# Designing a minibinder for an HTH luxR-type domain-containing protein

The target is an HTH luxR-type domain-containing protein from Actinomycetes.

Target sequence: MSSAIALVDAGIEPVRVAVDSRDLISAAGVTHLLKNSPRVRVVTDRADAHVLLAVVNELCAQQAARLKAIAAPRIVVIAARVHDLTPSIAAQAGLANPVRRADVNTERLEKLLLGGQTLQEAPSVLSDRDLRLLRLLAEGATIAEVAQRLFCSERTVKYALHQLLDRFGLRNRVHAVAWAIRAGLL

Starting binder sequence: PSKEFYESLGRLYYVLWKVGKISNEEAQKLLEEAAKSEEGRKKIERLGEKVEKNPDPEESARLIIEELR

The predicted pose of the binder on its target:
Amino acid sequence: MSSAIALVDAGIEPVRVAVDSRDLISAAGVTHLLKNSPRVRVVTDRADAHVLLAVVNELCAQQAARLKAIAAPRIVVIAARVHDLTPSIAAQAGLANPVRRADVNTERLEKLLLGGQTLQEAPSVLSDRDLRLLRLLAEGATIAEVAQRLFCSERTVKYALHQLLDRFGLRNRVHAVAWAIRAGLL
Amino acid sequence: PSKEFYESLGRLYYVLWKVGKISNEEAQKLLEEAAKSEEGRKKIERLGEKVEKNPDPEESARLIIEELR
């Protein structure tokens, strides 16, 4: 039994996003922004999604109520128009403030969709030395060769590897290398 | 149609959606009609390249509408 949420939290699996929109052009537009992202994947089945990405003209009370009723773990809203009352409407529905359509770009949208902090933190918590360690292991380097290239002892390399394995729940160096490749770290 | 065609088509959908110069319905019809012919599909590919190189989305949207109407 695996938990897709746990794998996303560890930065191993892309965040699955379902798009909620009235029309093809909105759906195609946001899908295009996300198509090359290694961290986000658009899915067709809402039940498979970690995040619902709603694209609306305006987050009025009726739209906020509709979105609140959808059983999604997290909802991100893009709106063509944002008015003075929009923040109050979002707050009453338990929704984050919408992002204005004019302000959307790939980087901004990725950050919003990854806003659970797991993907933002997991890749960035690996030190440069940890990444070099994984890269050298992927190239077939022995522990001794890694130690030479990183200018440290074999004991230090073994300790660093052990800490990496424990931290990410990995069984051995082969698993760590496979994990790093699947996660796009190498 | 090629992978390059679909890349260009997606880029044109994005620009028309983001700028909002015409309605979403009008944008959809415009691109669907253009995609029906080989001439239109080639225009879509060329527009995709021009739009990729142009930092101004308003100008890009105007160009798409002018070329495909």

Every structure and outcome here reflects a computed view of the interface, not a laboratory measurement.

## Variant 1

Changing the binder's Arg11 to Tyr, Tyr13 to Arg and Leu16 to Phe gives a large gain in predicted affinity over the starting design.

All three positions lie in helix 1. Arg11 only grazes target His32, whereas Tyr11 rests against it, plausibly because an aromatic ring offers the histidine a broader surface. Arg13 keeps the contacts that Tyr13 makes with target Ile25 and Ala28. Phe16 just reaches target Ile25, where Leu16 has no lasting contact.

Nearby, binder Trp17 gains target Leu33 and loses Ile78, and binder Lys18 adds a hydrogen bond to the backbone of target Ala102. No single change can be credited, and all three carry forward in the current lead.

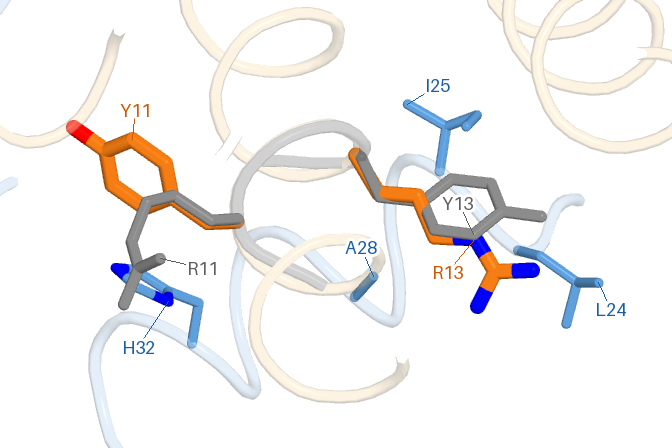
Tyr13 to Arg and Arg11 to Tyr beside target Leu24, Ile25, Ala28 and His32, with the old binder overlaid on the new pose, old side chains gray, new ones orange and target residues blue. Throughout, dashed lines are the polar contacts of just the one model drawn; the text counts only contacts that most of the models share.

## Variant 2

It would seem from the prediction that Tyr11 to Ile, Arg13 to Phe and Tyr14 to Ala leave affinity far lower than the current lead's.

In the lead, Tyr11 and Tyr14 both meet target His32, Tyr14 also covers target Gly29 and Leu33, and Arg13 lies against target Ile25 and Ala28. The variant has no reliable placement, so its contacts cannot be read. Removing both rings around His32 is a plausible cause, though the change at position 13 may contribute.

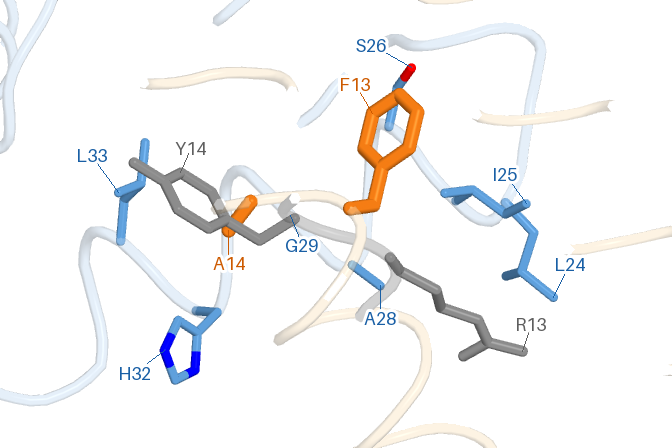
Arg13 to Phe and Tyr14 to Ala, with target Ile25, Ala28, Gly29, His32 and Leu33 among the residues shown.

## Variant 3

The Gly10 to Leu change is predicted to help binding.

Gly10, in helix 1, has no side chain and no consistent contact. Leucine reaches Ala28, Thr31 and His32 on a target helix, and binder Arg13 also picks up target Leu24. The likely benefit is that a nonpolar side chain covers previously unused surface, although leucine also favors a helix more than glycine does. This variant becomes the current lead.

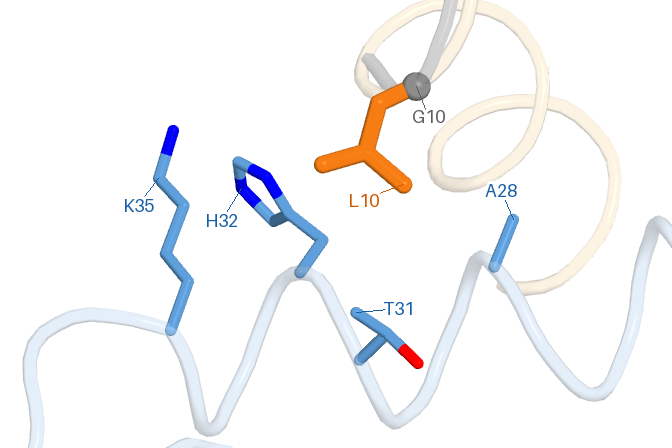
Gly10 to Leu beside target Ala28, Thr31, His32 and Lys35.

## Variant 4

The binder with Leu10 to Val, Phe16 to Ala and Leu31 to Tyr is a much weaker predicted hit than the current lead.

In the lead, Leu10 sits against target Ala28, Thr31 and His32, while Phe16 and the helix 2 residue Leu31 only brush target Ile25. The variant cannot be positioned with confidence. Valine may be too short to replace leucine, and the other changes may disturb how the binder's helices fit together, but these effects cannot be separated.

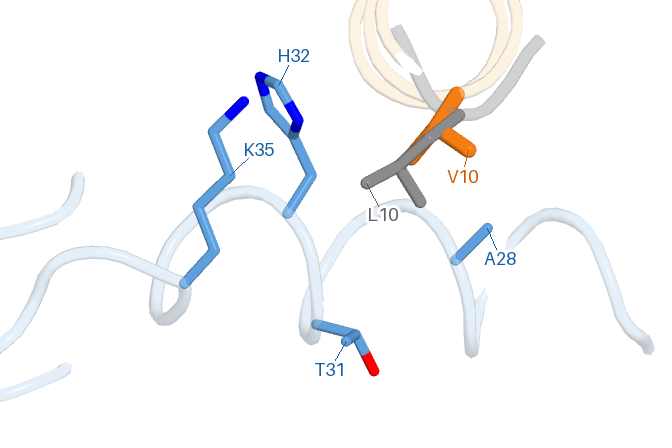
Leu10 to Val near target Ala28, Thr31, His32 and Lys35.

## Variant 5

The Lys29 to Arg variant is roughly at parity with the current lead in predicted affinity.

Neither side chain makes a sustained contact with the target from this helix 2 position, and both are positively charged, which fits the neutral result. The lead keeps Lys29.

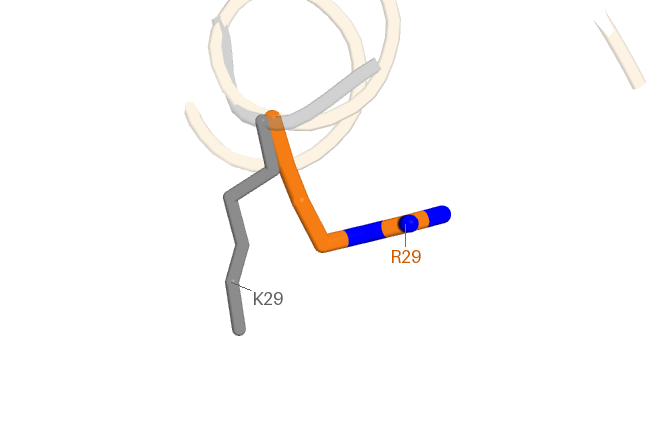
Lys29 to Arg, with no target residue close enough to draw.

## Variant 6

Leu10 to Ala, Trp17 to Tyr and Gly20 to Ala would seem to leave computed affinity far below the current lead's.

The lead's Trp17 nestles among target Ile25, Ser26, Gly29, Val30, Leu33, Val55 and Arg101, and makes a backbone hydrogen bond to Arg101. Gly20, in a binder loop, only skims that arginine. No dependable complex emerges for the variant. Tyrosine may fill this largely nonpolar pocket less fully than tryptophan, while alanine at position 10 lacks leucine's reach.

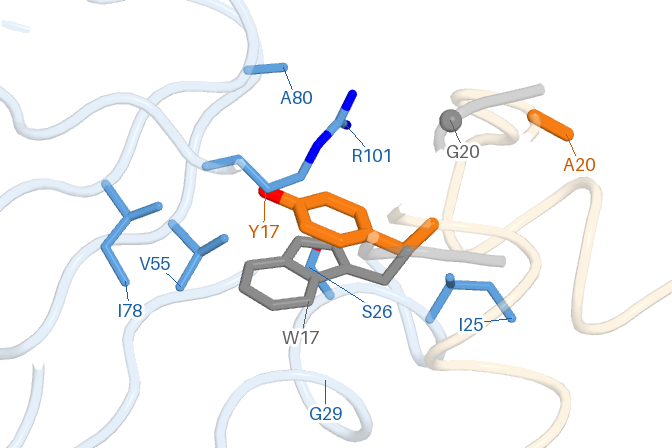
Trp17 to Tyr and Gly20 to Ala, overlaid on the lead's pose near target Ile25, Ser26, Gly29, Val55 and Arg101.

## Variant 7

Together, Arg13 to Val, Trp17 to Gln and Ala27 to Ile are predicted to hurt binding severely.

All three original residues touch target Ile25, with Ala27 approaching from helix 2, and Arg13 also spans target Leu24 and Ala28. The variant's position on the target is uncertain. Glutamine is probably a poor substitute for a large aromatic ring, and isoleucine may crowd a spot where alanine fits. None of the changes is kept.

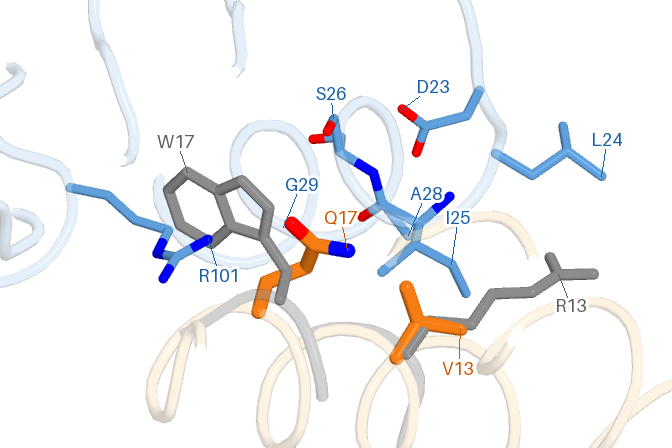
Trp17 to Gln and Arg13 to Val, overlaid on the lead's pose near target Leu24, Ile25, Ala28, Gly29 and Arg101.

## Variant 8

With Leu10 to Ile, the binder is modelled as a weaker hit than the current lead.

Leucine engages target Ala28, Thr31 and His32, but isoleucine manages only a glancing contact with Ala28. The two are equal in size and similarly nonpolar, so shape is the likely explanation. Isoleucine branches next to the backbone, whereas leucine carries its bulk farther out, where it can meet the target. Leu10 stays.

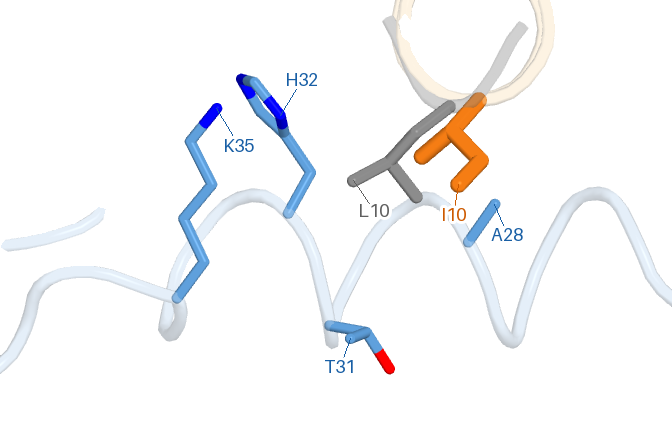
Leu10 to Ile facing target Ala28, Thr31, His32 and Lys35.

## Variant 9

The Ile65 to Val variant has about the same predicted affinity as the current lead.

This helix 4 position has no persistent contact with the target before or after the change, and the binder appears to tolerate a side chain one carbon smaller. The lead retains Ile65.

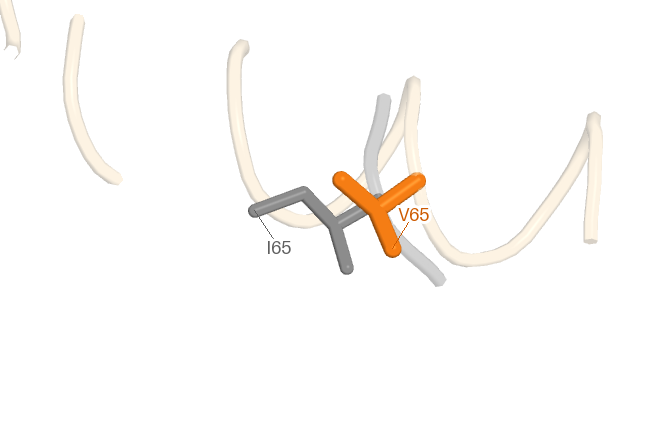
Ile65 to Val, too far from the target for any of its residues to appear.

## Variant 10

It would seem that Trp17 to Asn, Lys18 to Ser and Asn24 to Arg leave expected affinity much lower than the current lead's.

In the lead, Trp17 fills its pocket and Lys18 hydrogen bonds to the target backbone at Arg101, Ala102 and Val104. Asn24, in helix 2, hydrogen bonds to target Asp23 and Ser26. The variant finds no convincing bound arrangement. The shorter residues at 17 and 18 probably cannot reach the same partners, and arginine may be too long to stand in for Asn24.

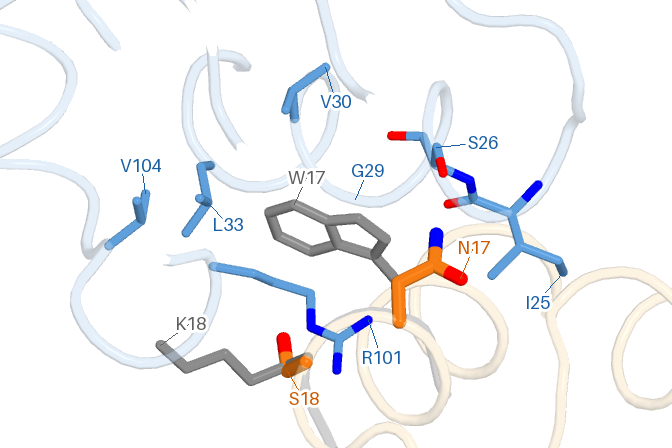
Trp17 to Asn and Lys18 to Ser, overlaid on the lead's pose near target Ser26, Val30, Leu33, Arg101 and Val104.

## Variant 11

The Arg13 to Phe, Tyr14 to Gly and Ser60 to Leu changes greatly hurt predicted binding relative to the current lead.

Arg13 and Tyr14 lie along the target helix that carries Leu24 and Leu33, while Ser60, in binder helix 4, has no regular partner on the target. The new complex is too uncertain to inspect. Glycine removes the ring that covers target Gly29, His32 and Leu33 and may loosen helix 1. As in variant 2, however, the loss of Tyr14 comes with Phe13, so neither can be blamed alone.

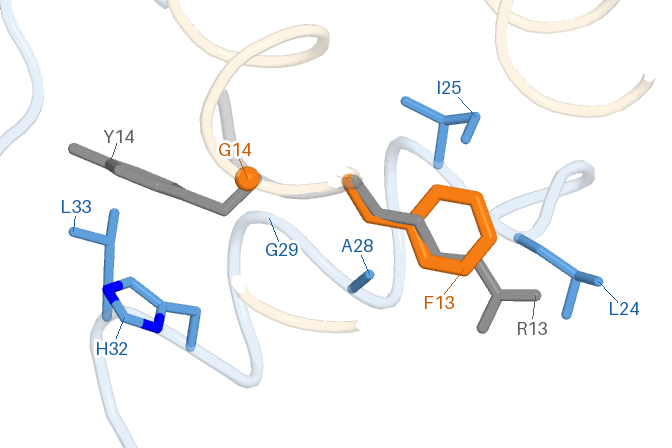
Arg13 to Phe and Tyr14 to Gly, overlaid on the lead's pose near target Leu24, Ile25, Ala28, Gly29, His32 and Leu33.

## Variant 12

The binder with Tyr14 to Val, Trp17 to Arg and Gln28 to Glu is predicted to be a far weaker hit than the current lead.

The lead's Tyr14 and Trp17 both contact target Gly29 and Leu33, and Gln28, in helix 2, leans on target Leu24 and Ile25. No trustworthy placement is found for the variant. Losing both rings and bringing a charge to the mostly nonpolar tryptophan pocket is the likeliest explanation.

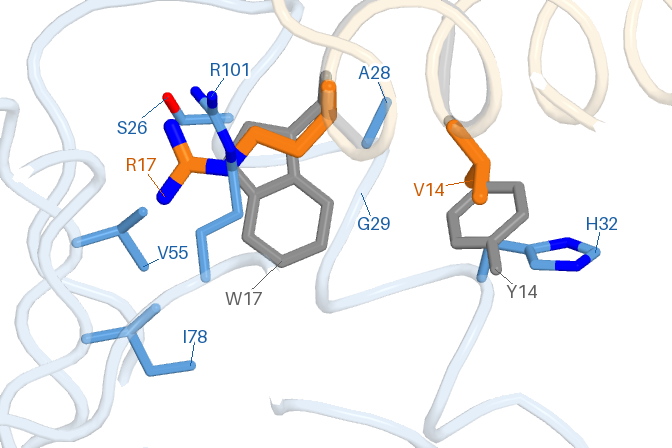
Trp17 to Arg and Tyr14 to Val, overlaid on the lead's pose near target Gly29, His32, Val55, Ile78 and Arg101.

## Variant 13

The variant combining Leu10 to Phe, Tyr14 to Arg and Lys18 to Trp shows a large loss in predicted affinity against the current lead.

In the lead, Leu10 and Tyr14 share target His32, and Lys18 bonds to the target backbone around Ala102. The variant's contacts are unresolved. Phenylalanine may fit less well than leucine, arginine lacks tyrosine's ring, and tryptophan cannot offer lysine's flexible amino group. Any of these could contribute.

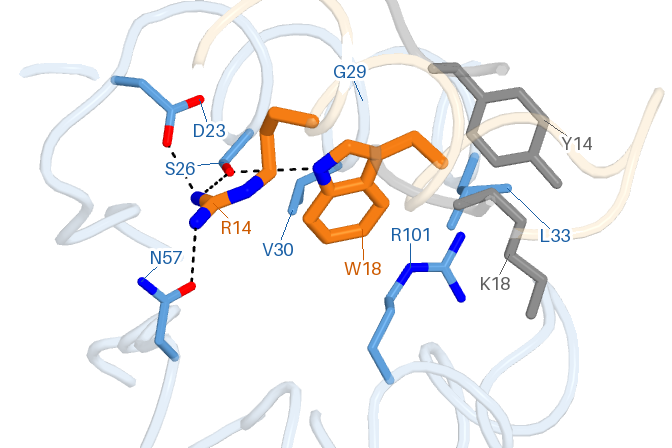
Lys18 to Trp and Tyr14 to Arg, with target residues including Ser26, Gly29, Val30, Leu33 and Arg101.

## Variant 14

Gln28 to Glu, Glu52 to Lys and Pro57 to Leu appear to leave predicted affinity higher than the current lead's.

Glu28 rests on target Leu24 and Ile25 just as Gln28 does. Binder positions 52, in helix 3, and 57, in helix 4, make no lasting target contact in either form, and binder Lys18 loses its hydrogen bond to the backbone of target Val104. The contacts do not explain the gain, which might instead reflect the binder's charge or fold. All three changes pass into the current lead.

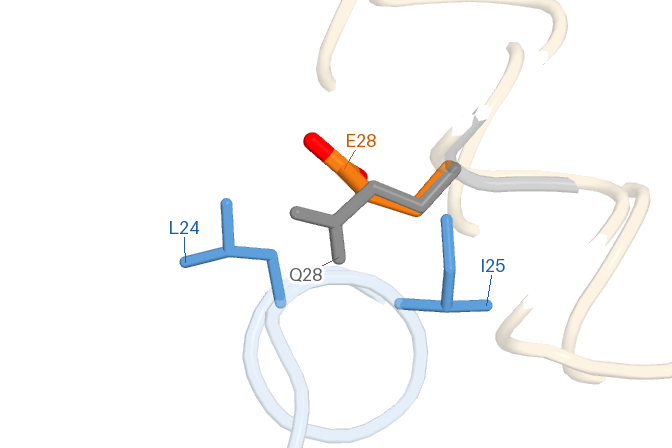
Gln28 to Glu beside target Leu24 and Ile25.

## Variant 15

Changing Arg13 to Phe, Trp17 to Tyr and Lys18 to Phe is expected to hurt binding badly compared with the current lead.

In the lead, Arg13 covers target Leu24, Ile25 and Ala28, Trp17 and Lys18 both touch target Val104, and Lys18 hydrogen bonds to the backbone of target Ala102. The variant has no well-defined binding position. Phe18 cannot form a side-chain hydrogen bond and Tyr17 may underfill the pocket, which suggests that aromatic character alone is not enough. The lead is unchanged.

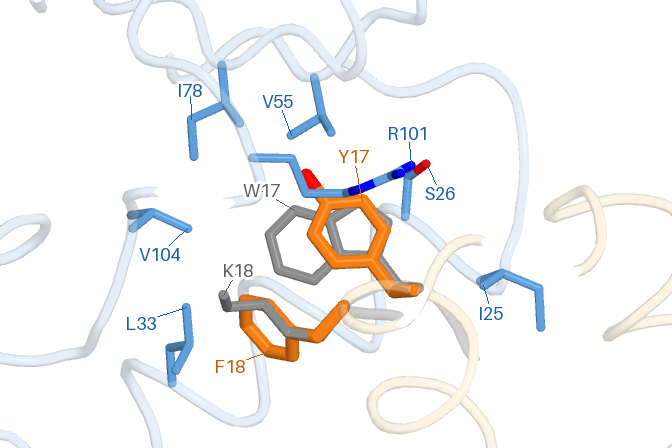
Trp17 to Tyr and Lys18 to Phe, overlaid on the lead's pose near target Ile25, Leu33, Val55, Arg101 and Val104.

## The final design and what the target favors

The best design is variant 14, whose predicted binding is far better than the starting design's and whose interface is modelled with confidence. It carries Gly10 to Leu, Arg11 to Tyr, Tyr13 to Arg, Leu16 to Phe, Gln28 to Glu, Glu52 to Lys and Pro57 to Leu.

Final binder sequence: PSKEFYESLLYLRYVFWKVGKISNEEAEKLLEEAAKSEEGRKKIERLGEKVKKNPDLEESARLIIEELR

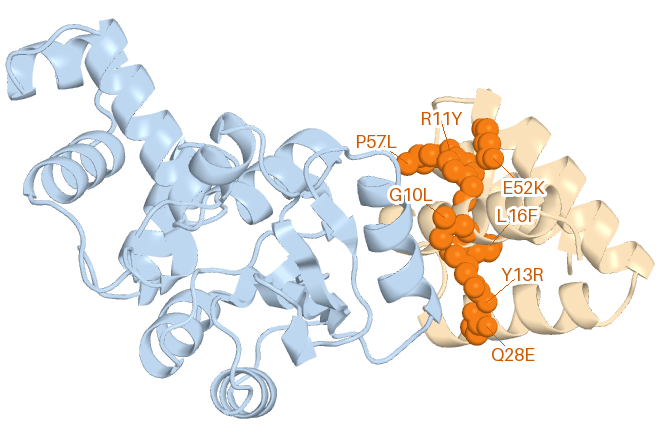
The final complex, with the target pale blue, the binder pale orange and side chains that differ from the start as orange spheres.

The predictions favor a binder whose helix 1 covers the target helix from Leu24 to Leu33. They favor tryptophan at binder position 17, reaching between that helix and target Val55 and Arg101, and tyrosines at 11 and 14 around target His32. Leucine at 10 has the most direct support, since it outperforms both glycine and isoleucine in single changes.

Around this core, the favored binder has Arg13 lying across target Leu24, Ile25 and Ala28, and Lys18 donating a hydrogen bond to the target backbone. Helix 2 supplies a compact polar Asn24 for target Asp23 and Ser26, a small Ala27 against target Ile25, and glutamate or glutamine at 28 over target Leu24 and Ile25.

The predictions argue against a short or beta-branched side chain at binder position 10, and against replacing Tyr14, Trp17 or Lys18. Every variant that loses one of those three fares far worse, though always alongside other changes, so their individual importance remains an inference. Conservative changes away from the interface, as at binder positions 29 and 65, make little predicted difference.